Researcher: The target is a polyketide cyclase from Actinomycetes.

Target sequence: MEFGTIEREIHIDASPEIVFEVVSSPDHLKEWWPDEAHYSPTPGSSGEIVFGDPDAGGQAVQFTVVDVRPPRMFSFRWTHPADAVAVEGNSLFVTFELTPSGSGTLLKMTETGFREMGWEAAVLEKEYHEHVTGWDYFLSRLAPYVATLEPRP

Starting minibinder: DDSLEEFLRPMVERFAKNAKERGEEPSPEALKALMMFFLNEARYDPEGYEERYKLLKELIEEVAEELSQ

Structure prediction before any mutation:
């Protein structure tokens, strides 16, 4: 469906175990995506990720972990209201699926739930396109960051 | 809107500073990635959404130009 799903695949030259830690651990997440990450990588854990300067009113976004299956899968919902449980219709759903691929890992990222948010068409289109732009940029930082973790012989 | 700009400008500048510290160029494309984080506003104030969207894009482009000098 139009503006319904974002899907990207990237190859990362590291084991699925390493890539899993990079996409699921708050200590790693803050190195390629948000400026700060505050959650436990445990199913059902609620927390937030922060963009900008927390002392100058940085943007905090709600973040709820859904599925944690090392080293194959990490998923979460985000953008939900702070006083609500994350569900379809009030949050976007992101999955990272990892499969071995040659000497490395094929990472598949999806984001869904845009149409279920109930936004006006013009808002839906803008939100979808800004997430496409954002994921293209931030996902491009994954492989370089992973390279800093595994020094080359 | 002065108060909105005062809120948003430091966030954009912090992101650009962090990119430079990582050895990355804070291009307009890199800074535009920030737009994905301001989606909460659509839920709470649909009528104000378009104005804030335009202001964010303008600030991001201004900062990117300043840093590319």
């Amino acid at each position: 469906m139009e503006f319904g799903t974002i899907e990207r695949e990237i190859h990362i030259d590291a084991s699925p175990e390493i890539v899993f830690e990079v996409v699921s651990s708050p200590d790693h997440l803050k190195e390629w995506w948000p400026d700060e990450a505050h959650y436990s990588p445990t199913p059902g854990s609620s927390g937030e990720i922060v963009f900008g300067d927390p002392d100058a009113g940085g943007q905090a976004v709600q973040f709820t972990v859904v599925d944690v299956r090392p080293p194959r899968m990490f998923s979460f919902r985000w953008t939900h209201p702070a006083d609500a449980v994350a569900v379809e219709g009030n949050s976007l759903f992101v999955t990272f699926e990892l499969t071995p691929s040659g000497s490395g890992t094929l990472l598949k990222m999806t984001e869904t739930g845009f149409r279920e948010m109930g936004w006006e068409a013009a808002v839906l289109e803008k939100e979808y396109h800004e997430h496409v732009t954002g994921w293209d940029y931030f996902l491009s930082r994954l492989a370089p960051y992973v390279a800093t973790l595994e020094p080359r012989p | 809107d002065d108060s909105l700009e005062e809120f948003l400008r430091p966030m954009v500048e912090r992101f650009a500073k962090n990119a430079k510290e990582r050895g990355e160029e804070p291009s307009p494309e890199a800074l535009k990635a920030l737009m994905m984080f301001f989606l909460n506003e659509a839920r709470y104030d649909p009528e104000g959404y378009e104005e804030r969207y335009k202001l964010l894009k303008e600030l991001i482009e201004e900062v990117a130009e300043e840093l590319s000098q």

Modeller: All structures here are computed, and every effect on binding comes from calculation rather than experiment.

Researcher: What do the binder replacements N18Q, F38A and E50M do?

Modeller: They are predicted to weaken binding greatly. In the starting design, our template, N18 hydrogen-bonds to the target's D35, F38 rests against its Q59, and E50 forms a salt bridge with its K126. Alanine removes a ring and methionine a charge, but the candidate has no reliable pose to show which matters.

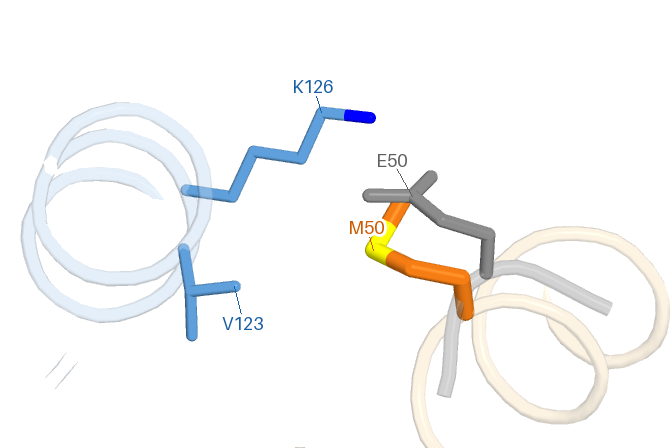
E50M near the target's V123 and K126, with the old side chain gray, the new one orange and target residues blue. Each close-up shows one of several predicted models, with close polar atoms joined by dashes; the text counts only contacts that most of the models share.

Researcher: How about R14H, K32Y and A33S?

Modeller: That is a much poorer predicted binder, with no dependable placement. R14 and K32 only graze the target, whereas A33 sits against its Y137 and F138. A polar serine may suit those aromatic rings poorly.

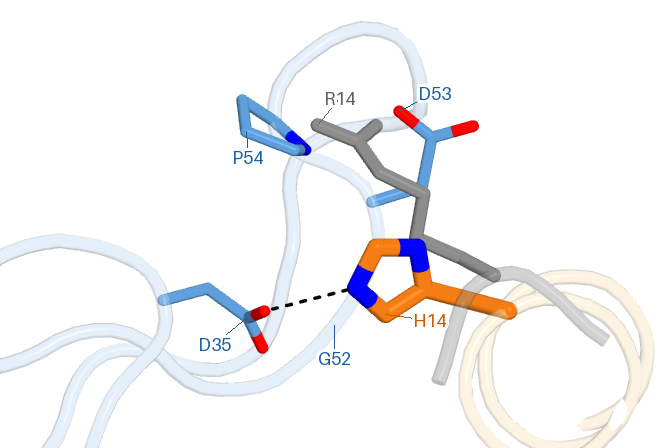
R14H beside the target's G52 and D53.

Researcher: And M36N, F37I and R43N?

Modeller: The set is predicted to be strongly deleterious, and its pose is uncertain. The template's M36 and F37 lie among the target's aromatics, both touching W78 and F138, while R43 meets its T79. Short, polar asparagine and branched isoleucine plausibly fit that greasy patch badly.

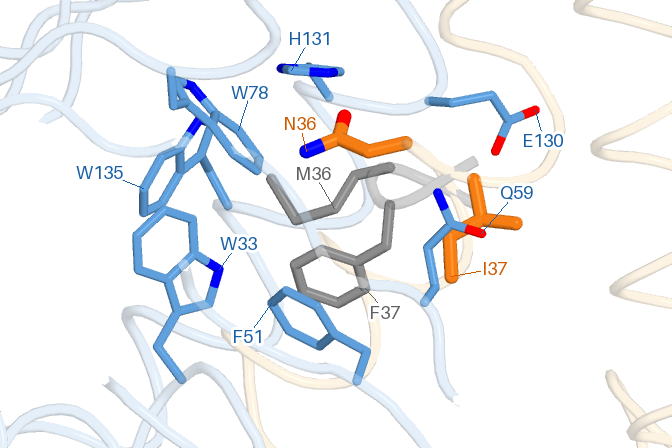
M36N and F37I overlaid on the template's pose, near the target's W33, F51, W78 and H131.

Researcher: What if M36L comes with N40T and Y53Q?

Modeller: Predicted binding weakens sharply, with no clear pose. Leucine keeps position 36 hydrophobic, and N40 makes only glancing contact. Y53, however, lies along the target's K126 and E130 and hydrogen-bonds to E130. Glutamine can hydrogen-bond too, but lacks the ring's broad surface.

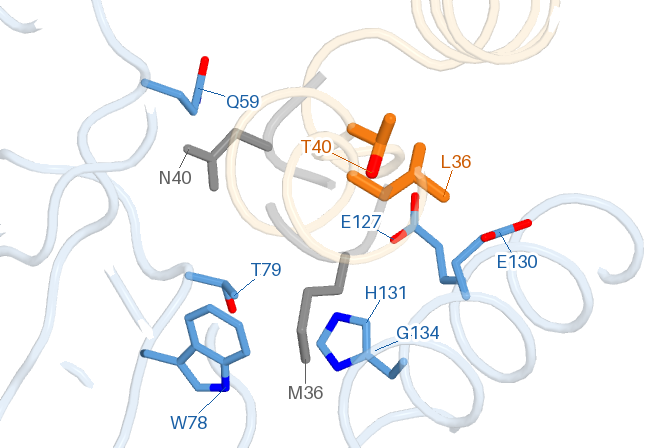
M36L and N40T overlaid on the template's pose, near the target's W78, T79 and H131.

Researcher: What happens with F37L, Y49W and E50K?

Modeller: They make a far poorer predicted binder that cannot be placed reliably. Leucine removes the ring that meets the target's W33, F51, W78 and F138. Tryptophan lacks the hydroxyl with which Y49 can bond to the target's E127, and lysine puts a like charge by its K126. Any of these could contribute.

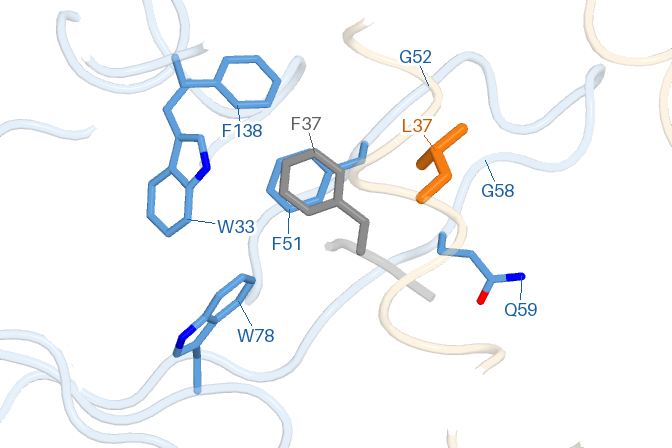
F37L among the target's W33, F51, W78 and F138.

Researcher: Take R14K, F38L and L39F.

Modeller: Together they are predicted to be highly deleterious. Position 14 stays positive, and the hydrophobic F38 and L39, which touch the target's Q59 and E127 respectively, stay hydrophobic. Shape may be the issue, but without a trustworthy pose the contacts don't explain it.

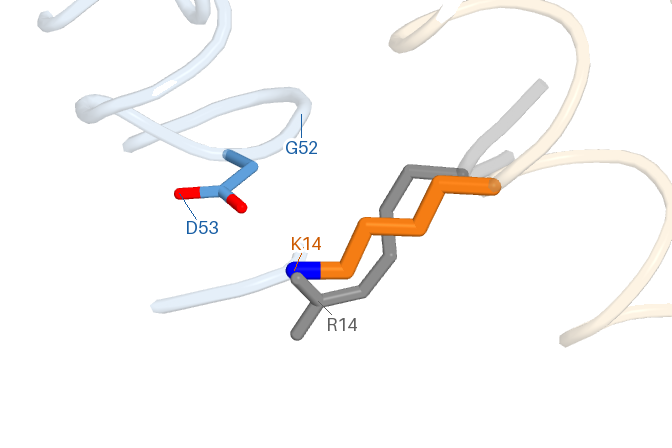
R14K next to the target's G52 and D53.

Researcher: What about R43W, Y49E and Y53D?

Modeller: Binding is predicted to weaken severely, and the pose is unresolved. R43, by the target's T79, becomes a bulky ring. The tyrosines that hydrogen-bond to the target's E127 and E130 become acids, which those glutamates would probably repel.

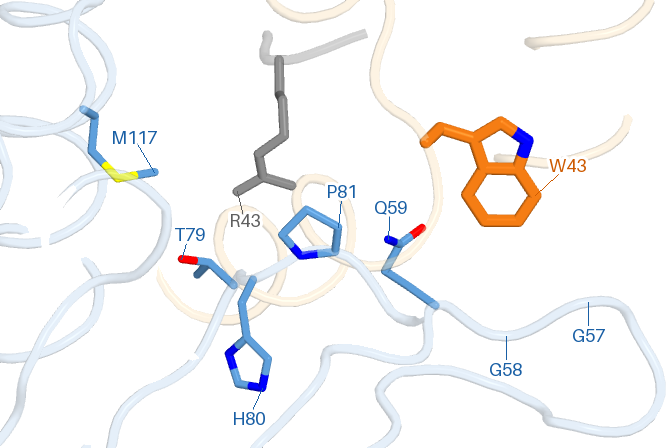
R43W overlaid on the template's pose, near the target's T79, H80 and P81.

Researcher: How do P10W, R43H and Y49L fare?

Modeller: The candidate is a much poorer predicted binder, with no settled pose. P10 only brushes the target's A56, and histidine shortens the reach toward its T79. Leucine could still cover the target's V123, as Y49 does, but cannot hydrogen-bond to E127.

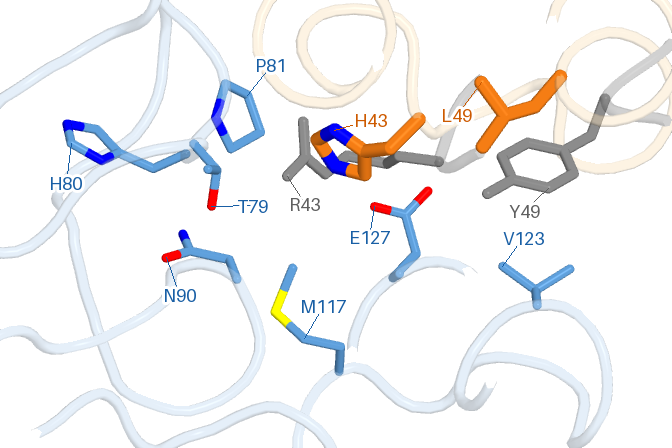
R43H and Y49L overlaid on the template's pose, near the target's T79, V123 and E127.

Researcher: Consider F15G, K32R and Y53E.

Modeller: These are predicted to be very deleterious, leaving the placement unclear. Glycine removes the side chain that meets the target's Y137 and F138, and may loosen the first helix. K32R is conservative, but Y53E sets an acid where a hydrogen-bond donor faces the target's E130.

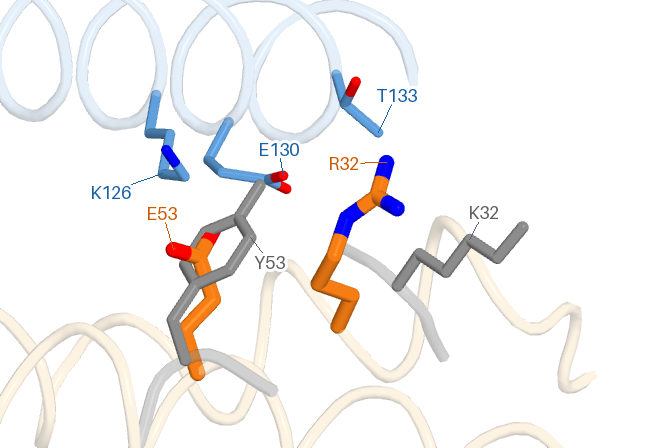
Y53E and K32R overlaid on the template's pose, near the target's K126 and E130.

Researcher: And Y49R, Y53W and K57L?

Modeller: They are predicted to weaken binding greatly, again without a credible pose. Arginine might pair with the target's E127, but both tyrosine hydroxyls go, as does the charge behind K57's salt bridge to the target's E130. The starting design remains the template.

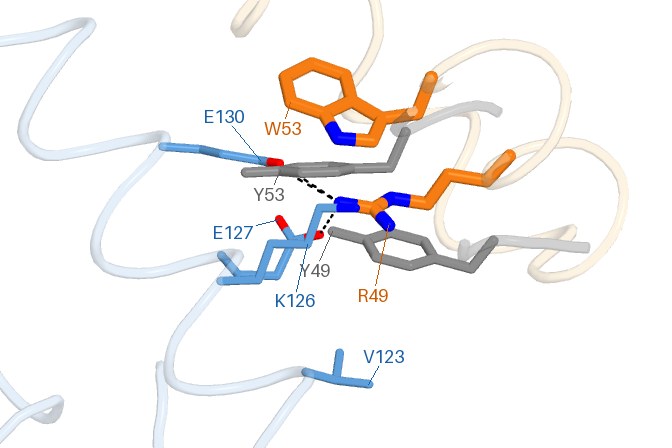
Y49R and Y53W facing the target's V123, K126, E127 and E130.

Researcher: What do R14S, L34T and E50M give?

Modeller: A better predicted binder. Where R14 only skims the target's loop, the small S14 sits against D53 and hydrogen-bonds to its backbone. M50 trades the salt bridge for packing on the target's K126, whose stem is hydrophobic. Position 34 makes no steady contact before or after. Elsewhere, F15 leaves the target's F138, and L39 its E127. The credit cannot be divided, and all three replacements enter the template.

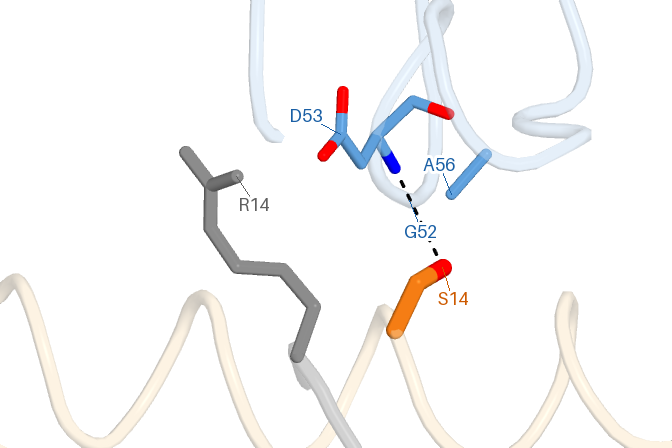
R14S by the target's G52, D53 and A56.

Researcher: On that template, what about N18Q, M36F and A42L?

Modeller: They are predicted to strengthen binding. N18 now makes only slight contact, while the longer Q18 lies on the target's G52 and D53 and bonds to the D53 backbone. F36 rests on the target's E130 and H131, giving up methionine's wider contacts, including W78, W135 and F138. L42 has no steady partner.

Around them, the binder's T34 gains the target's F138 and F15 gains G52, while F37 exchanges W33 and F138 for V61. The benefit may come from this repacking as a whole. All three are carried forward.

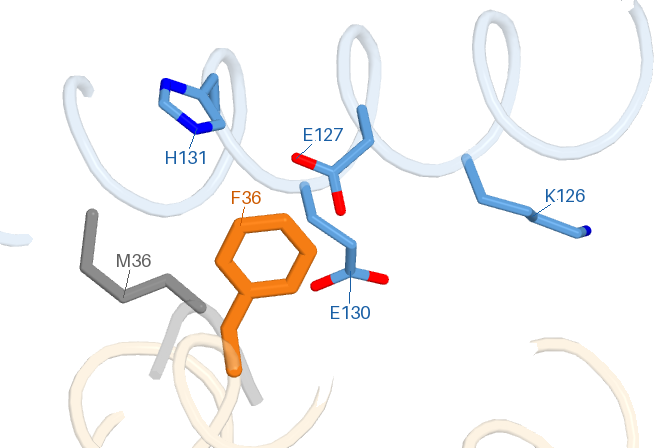
M36F near the target's E130 and H131, with the old binder overlaid on the new pose.

Researcher: What is the effect of E24L, E41P and P46E?

Modeller: It is predicted to be strongly deleterious. L24 still touches the target's R141 but loses the salt bridge, and E46 brings a negative charge to its E120, where proline simply packs. P41 gains contact with the target's W119, V123 and E127, but the pose shifts and R43 loses its hydrogen bonds to T79. The polar losses probably outweigh the added packing.

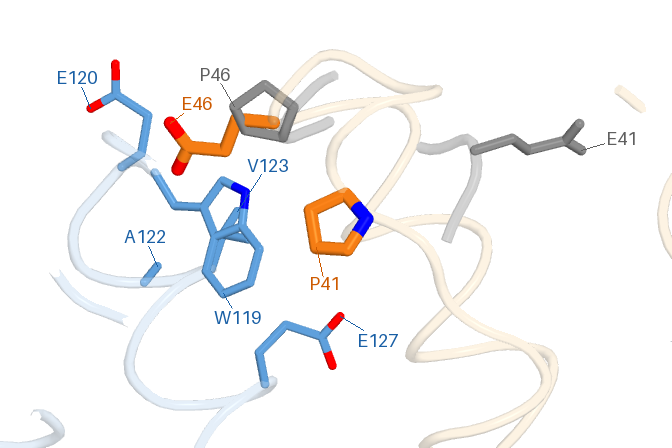
P46E and E41P near the target's W119, E120 and V123.

Researcher: How about K17R, F37M and Y53H?

Modeller: That is a far poorer predicted binder. R17 gains a salt bridge to the target's D53, and H53 keeps the hydrogen bond to E130, though with less packing. M37 leaves the target's F51, Q59 and V61 for the site around H131 and W135. The binder shifts, with F36 losing H131 and R43 its bond to the T79 backbone. Phenylalanine at 37 may help hold the alignment.

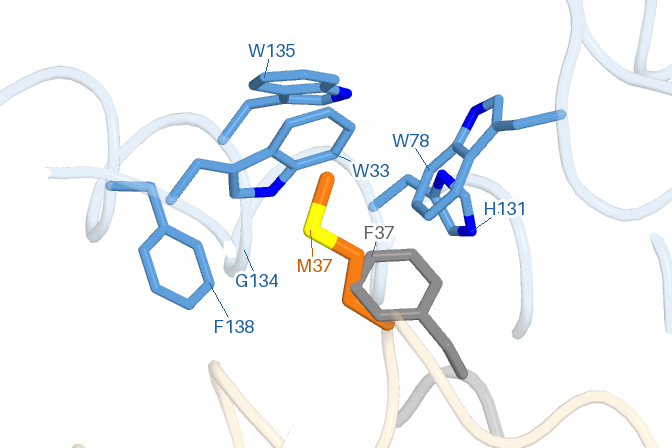
F37M near the target's W78, H131, W135 and F138, with the old binder overlaid on the new pose.

Researcher: And F37K, Y44R and P46Q?

Modeller: Predicted binding weakens drastically, and no reliable pose emerges. Lysine would put a charge in a largely hydrophobic site. The template's Y44 packs against the target's M117 and W119 and hydrogen-bonds to both, an arrangement arginine may not reproduce. Glutamine also removes the rigid proline by the target's E120.

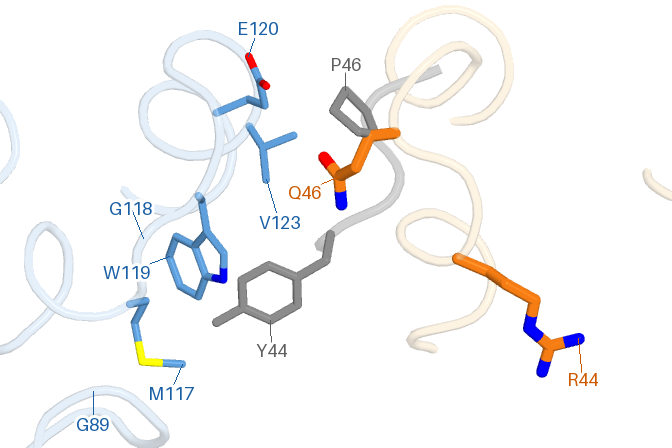
Y44R and P46Q overlaid on the template's pose, near the target's M117, W119 and E120.

Researcher: What comes of R22P, P46I and Y49F?

Modeller: A much poorer predicted binder, of uncertain placement. R22 now forms a salt bridge with the target's D35, which proline would remove while probably straining the helix. Isoleucine changes the shape facing the target's E120, and F49 lacks the hydroxyl for its E127.

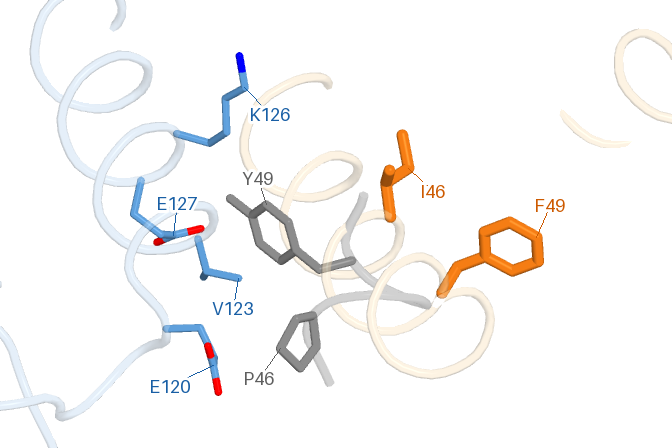
Y49F and P46I overlaid on the template's pose, near the target's E120, V123 and E127.

Researcher: Suppose we take S14N, F15K and A33N.

Modeller: They are predicted to be severely deleterious, with no convincing pose. S14 is only marginally in contact in this template. F15 covers the target's F51 and G52, and A33 its Y137 and F138, so polar replacements plausibly spoil both nonpolar contacts.

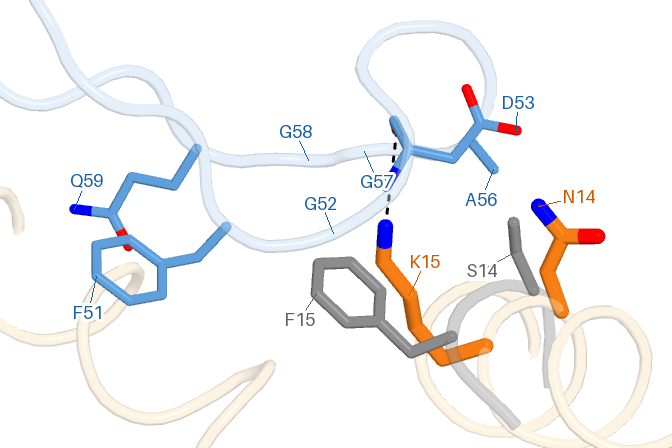
F15K and S14N near the target's F51, G52 and A56.

Researcher: What about Q18T, F38Y and P46V?

Modeller: Binding is predicted to weaken greatly, and the pose is undetermined. Threonine may be too short to reach the backbone of the target's D53. Tyrosine adds a hydroxyl by its Q59, and valine displaces the proline at its E120. The contacts single out no cause.

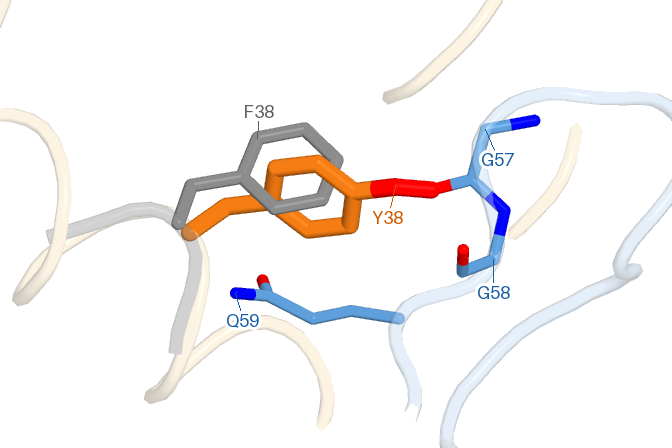
F38Y beside the target's G57, G58 and Q59.

Researcher: And E24M, F38T and R43W?

Modeller: The combination is predicted to be highly deleterious. M24 packs on the target's Y137 and R141 but forms no salt bridge, while T38 keeps Q59 and adds F51. W43 retains the bond to the target's T79 backbone, loses the other bond to T79, and moves from W119 and E127 toward P81, N90 and M117. Its neighbour Y44 loses M117. New packing seems a poor exchange for these polar links.

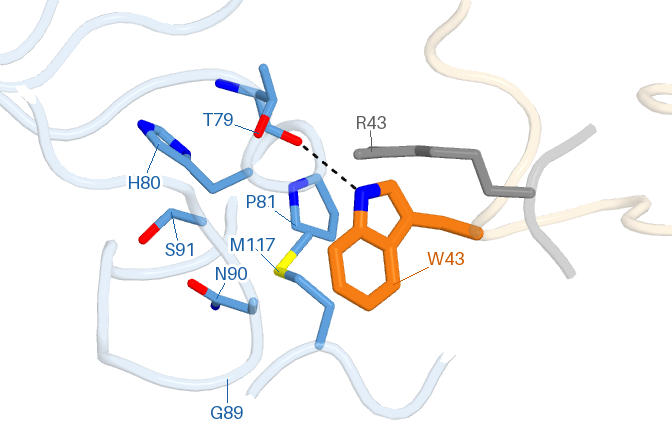
R43W near the target's T79, P81, N90 and M117, with the old binder overlaid on the new pose.

Researcher: Which design is best overall?

Modeller: The template carrying R14S, N18Q, L34T, M36F, A42L and E50M. It is a far better predicted binder than the start, and its interface is modelled with confidence.

Final sequence: DDSLEEFLRPMVESFAKQAKERGEEPSPEALKATMFFFLNELRYDPEGYMERYKLLKELIEEVAEELSQ

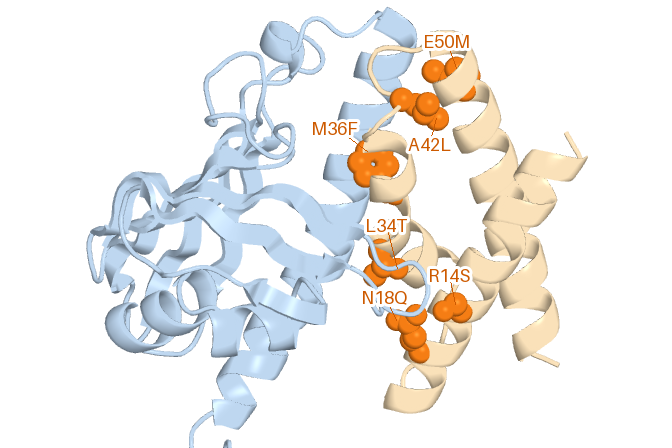
The final complex, with the target pale blue, the binder pale orange and side chains that differ from the start as orange spheres.

Researcher: What does this target want from a binder?

Modeller: The predictions favor a mostly nonpolar centre. The binder's F15, F37 and F38 cover the target's F51, Q59, V61 and W78 between them. Small residues at 30, 33 and 34 fit against its Y137 and F138, and F36 meets its H131.

Around that, they favor well-matched polar groups: binder Q18 for the backbone of the target's D53, R22 for its D35, E24 for its R141, R43 for its T79, and Y44 for its M117 and W119. Tyrosines at 49 and 53 both pack and hydrogen-bond to the target's E127 and E130, with P46 and M50 supplying nonpolar contact nearby.

They disfavor acids facing the target's E120, E127 or E130, polar residues at binder positions 15, 33 and 37, and even similar substitutes for F37, F38 or those tyrosines. Since replacements always come in groups, each preference for a single position remains an inference.